# Shaping an antibody interface on glycine cleavage H protein

The target was glycine cleavage system H protein from Sordariomycetes fungi, the lipoyl carrier in glycine breakdown. Its site consisted mostly of strands and loops, mixing acidic side chains, small residues and exposed backbone.

Target sequence: MIKRYTQDHEWIDLSADRKRATIGVSEYAAKELGDVVYVELPIVGEVIEQGDAMGAVESVKSASDINAPIRCKITDGNSTLEAKPSTINDVPEDDSNGGGWIAKVEVDETGAKQFDELMDAEAYKAFITE

Starting antibody Fv: VH: QVQLQESGPGLVKPSETLSLTCTVSGFPVSRLILHWVRQAPGKGLEWLGVIYNNGNTRYNTPFTSRLTISVDTSKNQFSLKLSSVTAADTAVYYCARSRLLLLIHWGQGTLVTVSS VL: EIVLTQSPDFQSVTPKEKVTITCRASQSVGDRLHWYQQKPDQSPKLLIKHASTLLSGIPSRFSGSGSGTDFTLTINSLEAEDAATYYCQQSHSTLWTFGQGTKLEIK

Binder residues are labelled HC (heavy chain) or LC (light chain), and unlabelled residues belong to the target. Numbering is sequential along each chain. All structures and binding outcomes were predictions from modelled interfaces, not measurements.

## The heavy-chain loops around Tyr38 and Glu40

Once HC R31Q and L100S were introduced, the first candidate became a far weaker predicted binder than the starting design, the initial incumbent. HC Arg31 in CDR-H1 had no steady contact, whereas HC Leu100 in CDR-H3 covered Ala53 and Gly55 and hydrogen-bonded through its backbone to Glu40. No reliable pose emerged; serine may have been too small and polar for that patch.

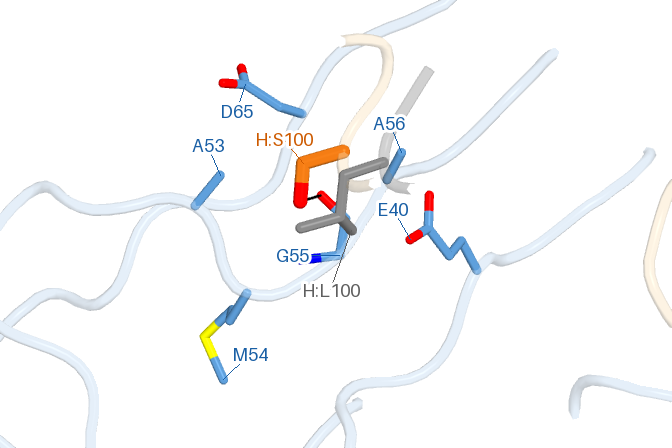
HC L100S near Glu40, Ala53 and Gly55, with the old side chain gray, the new one orange and target residues blue. The close-ups each come from a single predicted structure, whose polar contacts are dashed; the text counts only contacts that most of the models share.

Carrying HC N54G and LC R32T, the binder was predicted to attach much less firmly. HC Asn54 in CDR-H2 had touched Tyr38 and bonded to the Glu82 backbone, while LC Arg32 in CDR-L1 formed a salt bridge with Asp65. The shorter replacements may have missed these partners, but the pose was uncertain.

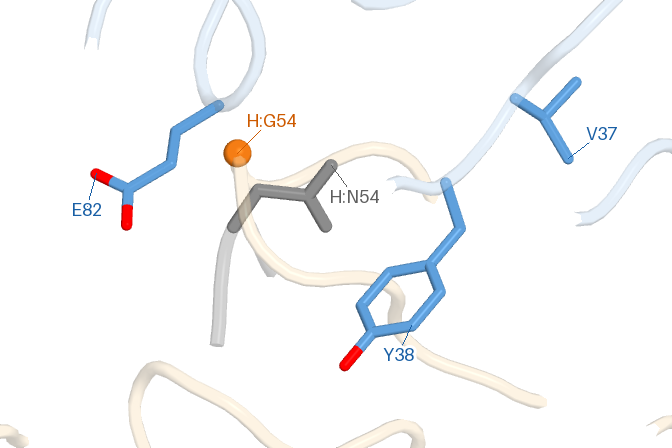
HC N54G beside Val37, Tyr38 and Glu82.

For the HC N53Y and L100H candidate, computed affinity declined sharply, with no dependable pose. Rings replaced both HC Asn53, a hydrogen-bond partner of Tyr38, and HC Leu100, so either could have fitted poorly.

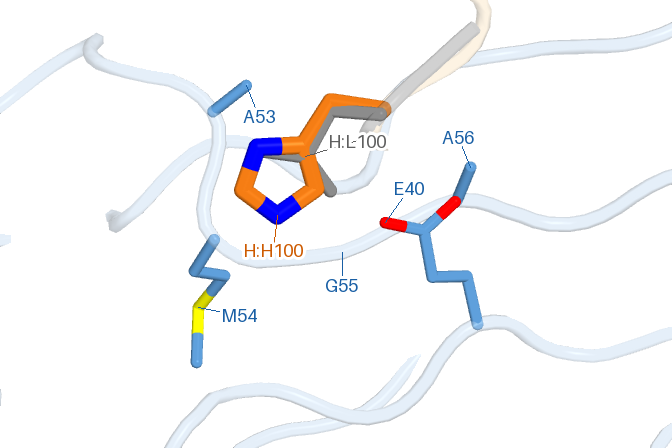
HC L100H near Glu40, Ala53 and Gly55.

Next came HC Y52W, N53V and N54D. Relative to the incumbent, predicted affinity was greatly lowered. All three original residues had contacted Tyr38, and HC Tyr52 also hydrogen-bonded to Glu58. The candidate could not be placed confidently, perhaps because CDR-H2 had changed shape and gained negative charge near an acidic surface.

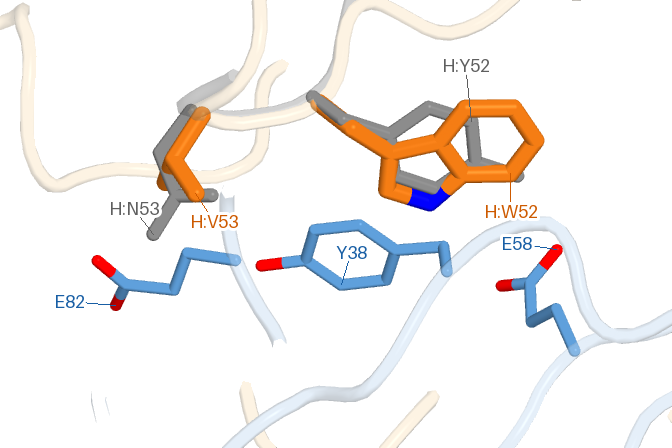
HC Y52W and N53V laid onto the earlier pose, near Tyr38, Glu58 and Glu82.

With HC R31N, N56R and L100V introduced, modelled binding became far weaker and the pose unreliable. Of the replaced residues, only HC Leu100 had steadily touched the target, making valine's shorter reach a plausible, unproven cause.

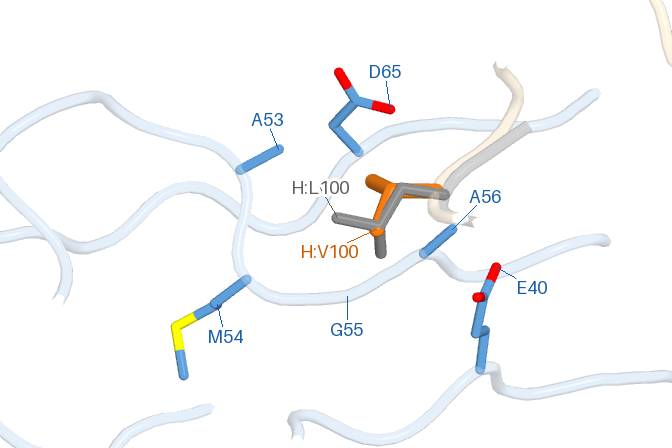
HC L100V near Glu40, Ala53 and Gly55.

## Both chains along the Glu58 to Asp65 stretch

Carrying HC V29I, HC N56L and LC R32K, the binder was expected to attach more firmly, and it became the incumbent. HC position 29 still made no steady contact, HC Leu56 newly grazed Val37 and Tyr38, and LC Lys32 rested against Asp65 without the old salt bridge.

Elsewhere, HC Arg58 gained a salt bridge to Glu58 and a bond to the Ser59 backbone, and HC Leu100 reached Met54. HC Asn54 lost its Glu82 bond and HC Leu101 its Glu58 contact. The benefit may have come from this wider resettling.

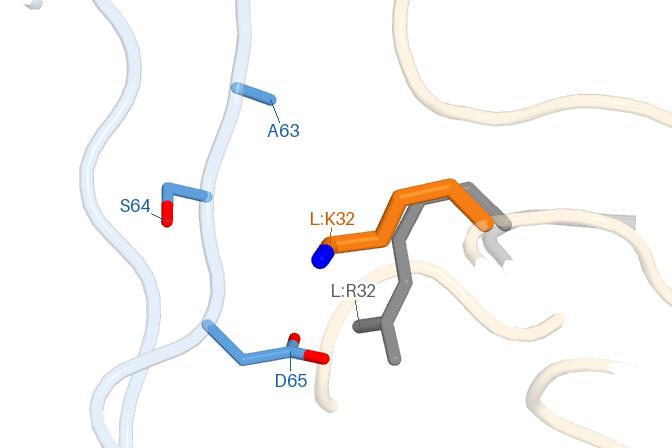
LC R32K beside Ala63, Ser64 and Asp65.

For the candidate with HC Y52Q, HC R99M and LC T94Q, predicted affinity fell steeply. HC Arg99 in CDR-H3 had paired with Glu40, touched Ile43 and bonded to the Leu41 and Met54 backbones. Methionine offered no equivalent polar group. However, the HC Tyr52 ring and LC Thr94, which lay against Lys61 and Ser62, were also gone, and no trustworthy pose separated these effects.

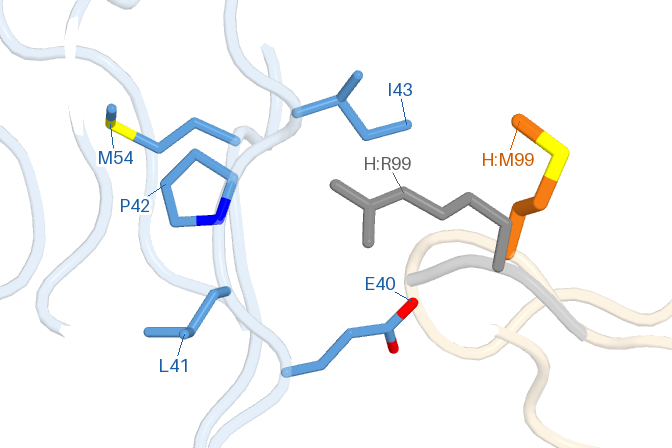
HC R99M laid onto the earlier pose, near Glu40, Leu41 and Ile43.

LC H92V and T94W followed, both in CDR-L3. Computed affinity was neither appreciably raised nor lowered, and the incumbent stayed. LC Val92 kept the backbone-to-backbone hydrogen bond with Ala63, an interaction needing no particular side chain. LC Trp94 traded threonine's packing for glancing contacts from Glu58 to Ala63, so its bulk apparently added little.

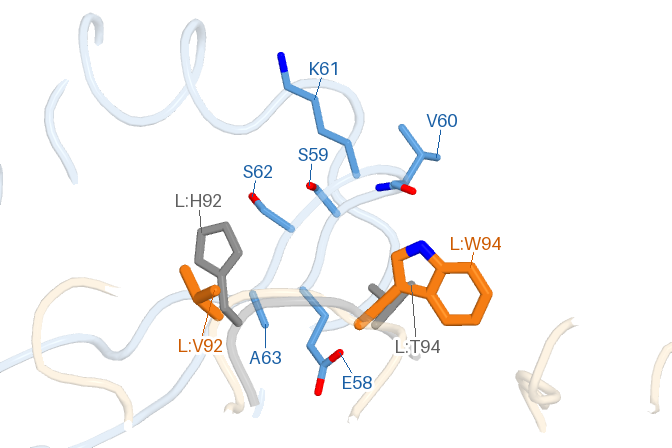
LC T94W and H92V along Glu58 to Ala63.

Once HC S98R, HC L100Y and LC T94S were introduced, the candidate became a weaker predicted binder. HC Ser98 had only brushed Glu40, while its arginine replacement paired with Glu58. HC Tyr100 kept leucine's contacts, and LC Ser94 bonded to the Val60 and Lys61 backbones. Meanwhile, HC Arg58 exchanged its Glu58 bridge for Val60 contacts, and HC Arg99 switched from Glu40 to Glu46. Disrupting those established charge pairs possibly outweighed the gains.

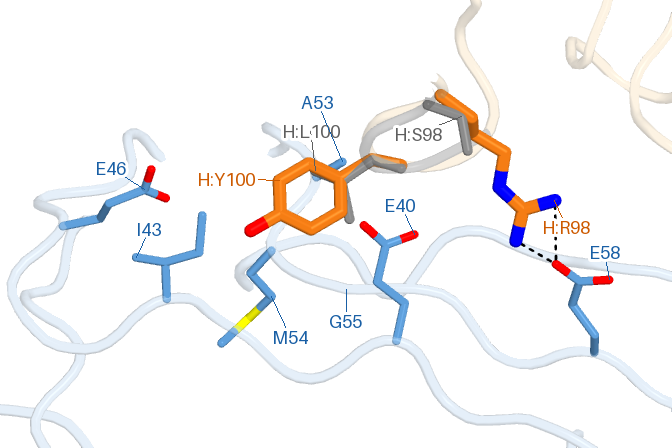
HC L100Y and S98R with Glu40, Glu46, Met54 and Glu58.

Carrying HC Y52I, N54R and R99Q, the binder was modelled as attaching far less firmly, without a convincing pose. Two partners of Tyr38 had changed, isoleucine had no hydroxyl for Glu58, and glutamine had no charge for Glu40. Any of these could have mattered.

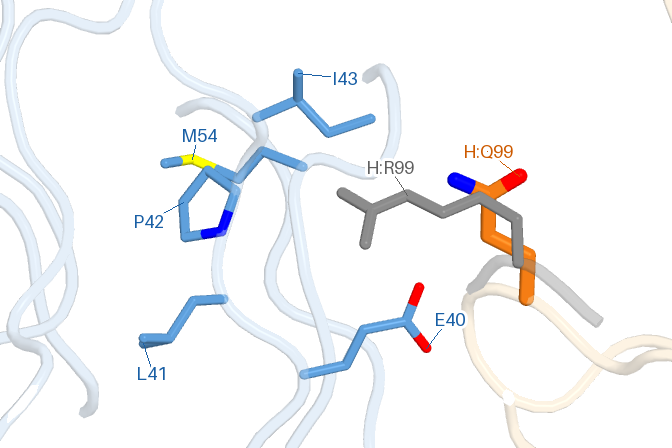
HC R99Q near Glu40, Leu41 and Ile43.

For the LC K32Q, T94S and W96K candidate, predicted affinity improved, and all three replacements were carried forward. LC Trp96 had made no steady contact, but lysine there formed a salt bridge with Glu58, taking over from HC Arg58. LC Ser94 exchanged threonine's packing for hydrogen bonds to the Val60 and Lys61 backbones. LC Gln32 left Asp65 to skim Ala63 and Ser64, and HC Leu101 regained Glu58. A better polar match along CDR-L3 seemed likely, although no replacement was tested alone.

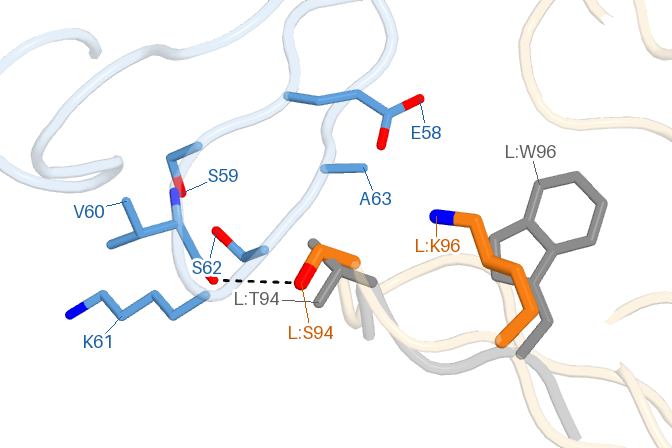
LC T94S and W96K with Glu58, Val60 and Lys61.

## The Tyr38 flank and neighbouring loops

Then came HC R31N and I33P in CDR-H1. Expected affinity was raised, making this candidate the incumbent. HC Arg31 had by then acquired a salt bridge with Glu82, which asparagine lost. HC Pro33 kept isoleucine's contact with Tyr38 but not Glu40, which HC Leu32 now touched. HC Asn54 moved from Tyr38 to bond with the Val37 backbone, while HC Asn53 and HC Arg58 lost hydrogen bonds to Tyr38 and Ser59, respectively. These contacts did not readily explain the gain; proline may have stiffened the loop in a useful shape.

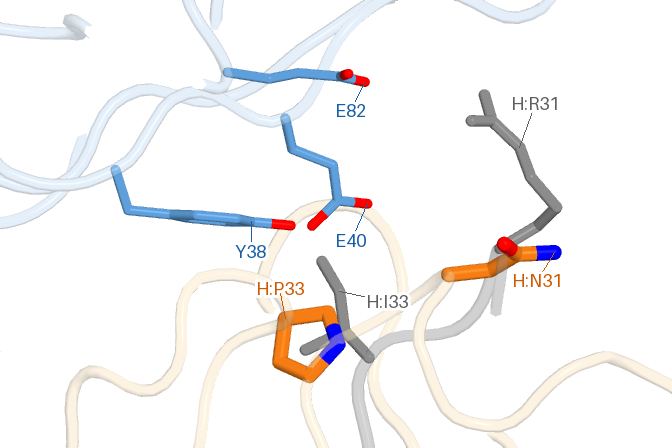
HC I33P and R31N with Tyr38, Glu40 and Glu82.

Once HC P33A and N53F were introduced, predicted binding became much weaker. Both positions had bordered Tyr38, HC Asn53 only lightly. Lost rigidity or added aromatic bulk might have been responsible, but there was no credible pose to inspect.

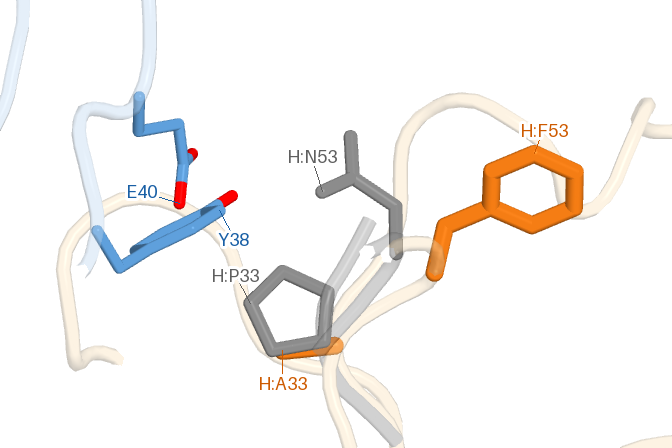
HC P33A and N53F laid onto the earlier pose, near Tyr38 and Glu40.

Carrying HC N53Y and L100M, the binder was predicted to hold on far less firmly. HC Tyr53 made more contacts than asparagine, touching Tyr38 and Glu82 and bonding to the Val39 backbone. HC Met100 kept its backbone bond but stopped packing against Glu40 and Ala53, and HC Arg99 lost its Leu41 bond. Extra contacts on the flank apparently could not offset a loosened CDR-H3.

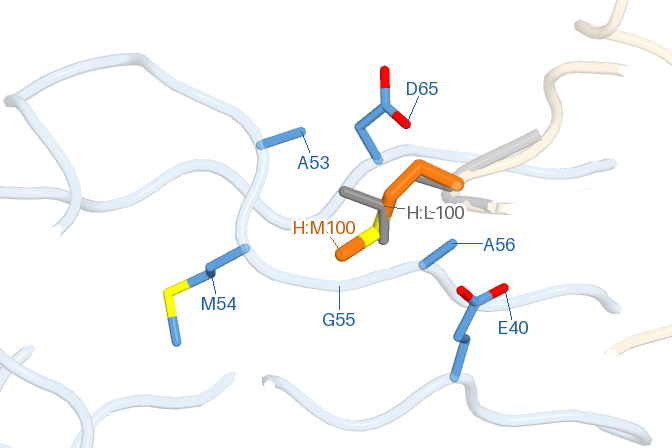
HC L100M near Glu40, Ala53, Met54 and Gly55.

For the HC N53Y, N54H and R99Y candidate, computed affinity dropped greatly. HC Tyr53 again reached Tyr38 and Glu82, and HC His54 preserved the Val37 bond. HC Tyr99 still lay against Glu40 and Ile43 but lacked arginine's salt bridge and Leu41 bond, while HC Leu100 lost Met54. This suggested that packing alone was insufficient at HC position 99.

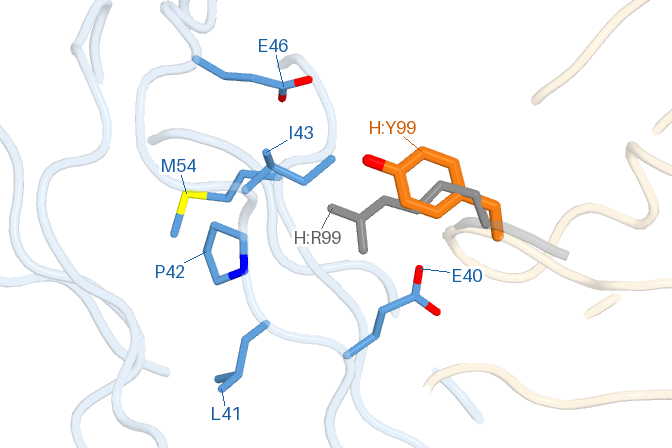
HC R99Y near Glu40, Leu41 and Ile43.

HC P33I, LC Q32R and LC S94T restored three starting residues. Relative to the incumbent, predicted affinity was lowered. HC Ile33 regained Glu40, LC Arg32 bridged to Asp65, and CDR-H2 recovered contacts with Tyr38. However, hydrogen bonds to the target backbone disappeared at Ala63 (from LC Gln32), Val60 (from LC Ser94) and Val37 (from HC Asn54), along with some heavy-chain packing. Those interactions may have been worth more than the restored ones.

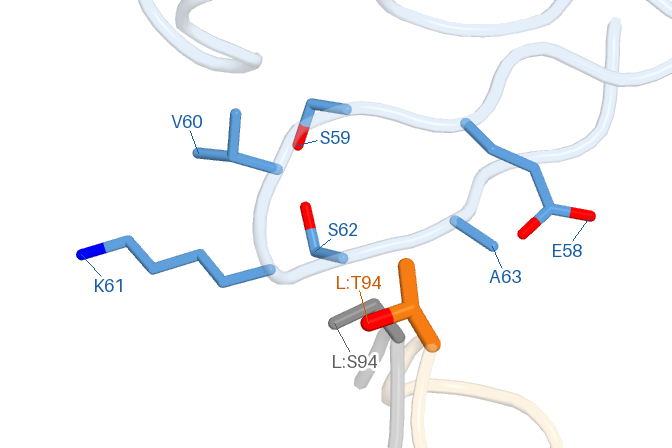
LC S94T beside Val60, Lys61 and Ser62.

With HC Y52F, N53M and L56D introduced, the candidate became a far weaker modelled binder. Lacking tyrosine's hydroxyl, HC Phe52 lost the Glu58 bond and touched Val37 and Val60 instead of Tyr38. HC Met53 made no steady contact, and HC Asp56 replaced leucine's Val37 packing with a probably repulsive approach to Asp35. Neighbouring contacts with Val37, Leu41 and Met54 also vanished.

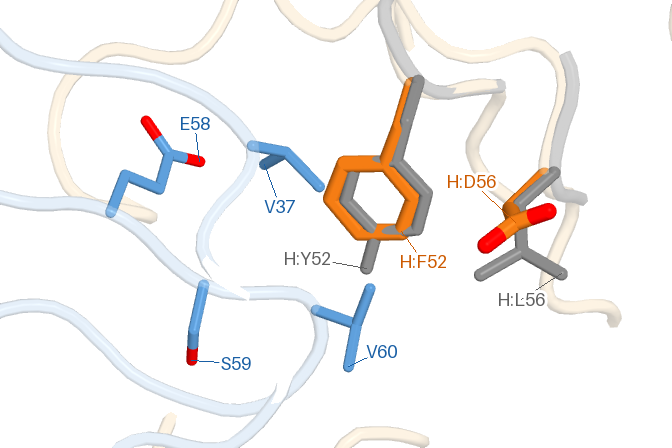
HC Y52F and L56D near Val37, Glu58 and Val60, with the old binder laid onto the new pose.

## What this surface asked of a binder

The best design combined HC V29I, R31N, I33P and N56L with LC R32Q, T94S and W96K. It had a confidently modelled interface and far better predicted binding than the start.

Final sequence: VH: QVQLQESGPGLVKPSETLSLTCTVSGFPISNLPLHWVRQAPGKGLEWLGVIYNNGLTRYNTPFTSRLTISVDTSKNQFSLKLSSVTAADTAVYYCARSRLLLLIHWGQGTLVTVSS VL: EIVLTQSPDFQSVTPKEKVTITCRASQSVGDQLHWYQQKPDQSPKLLIKHASTLLSGIPSRFSGSGSGTDFTLTINSLEAEDAATYYCQQSHSSLKTFGQGTKLEIK

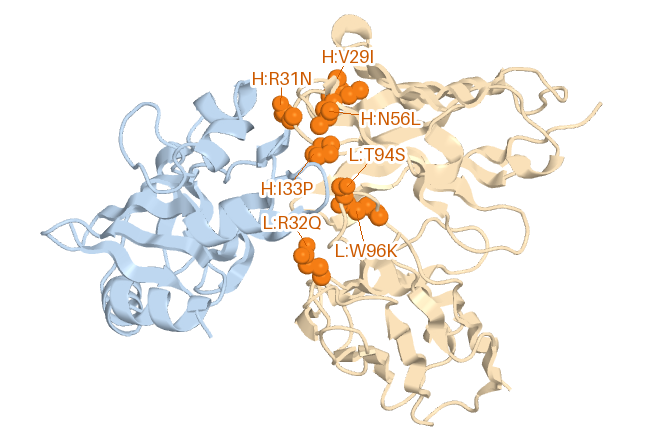
The whole final complex, with the target pale blue, the binder pale orange and side chains differing from the start as orange spheres.

The predictions favored a heavy-chain core that paired charge with close packing: positive HC Arg99 at Glu40, aliphatic HC Leu100 and HC Leu101 across Ala53 to Ala56, and HC Tyr52 offering a ring to Tyr38 and a hydroxyl to Glu58. On the flank, they favored compact HC Pro33 against Tyr38 and nonpolar HC Leu56 against Val37.

In the light chain, they favored positive LC Lys96 at Glu58 and neutral, polar LC Gln32 and LC Ser94 bonding to exposed backbone. LC His50 bonded to Asp65, while LC position 92 worked through its backbone and appeared tolerant.

Because replacements came in groups, the warnings remained inferences. The predictions disfavored candidates that removed the charge of HC Arg99, replaced HC Tyr52 or HC Leu100, put bulky or hydrophobic residues in place of HC Asn53, or brought an acidic side chain near the target's Asp35.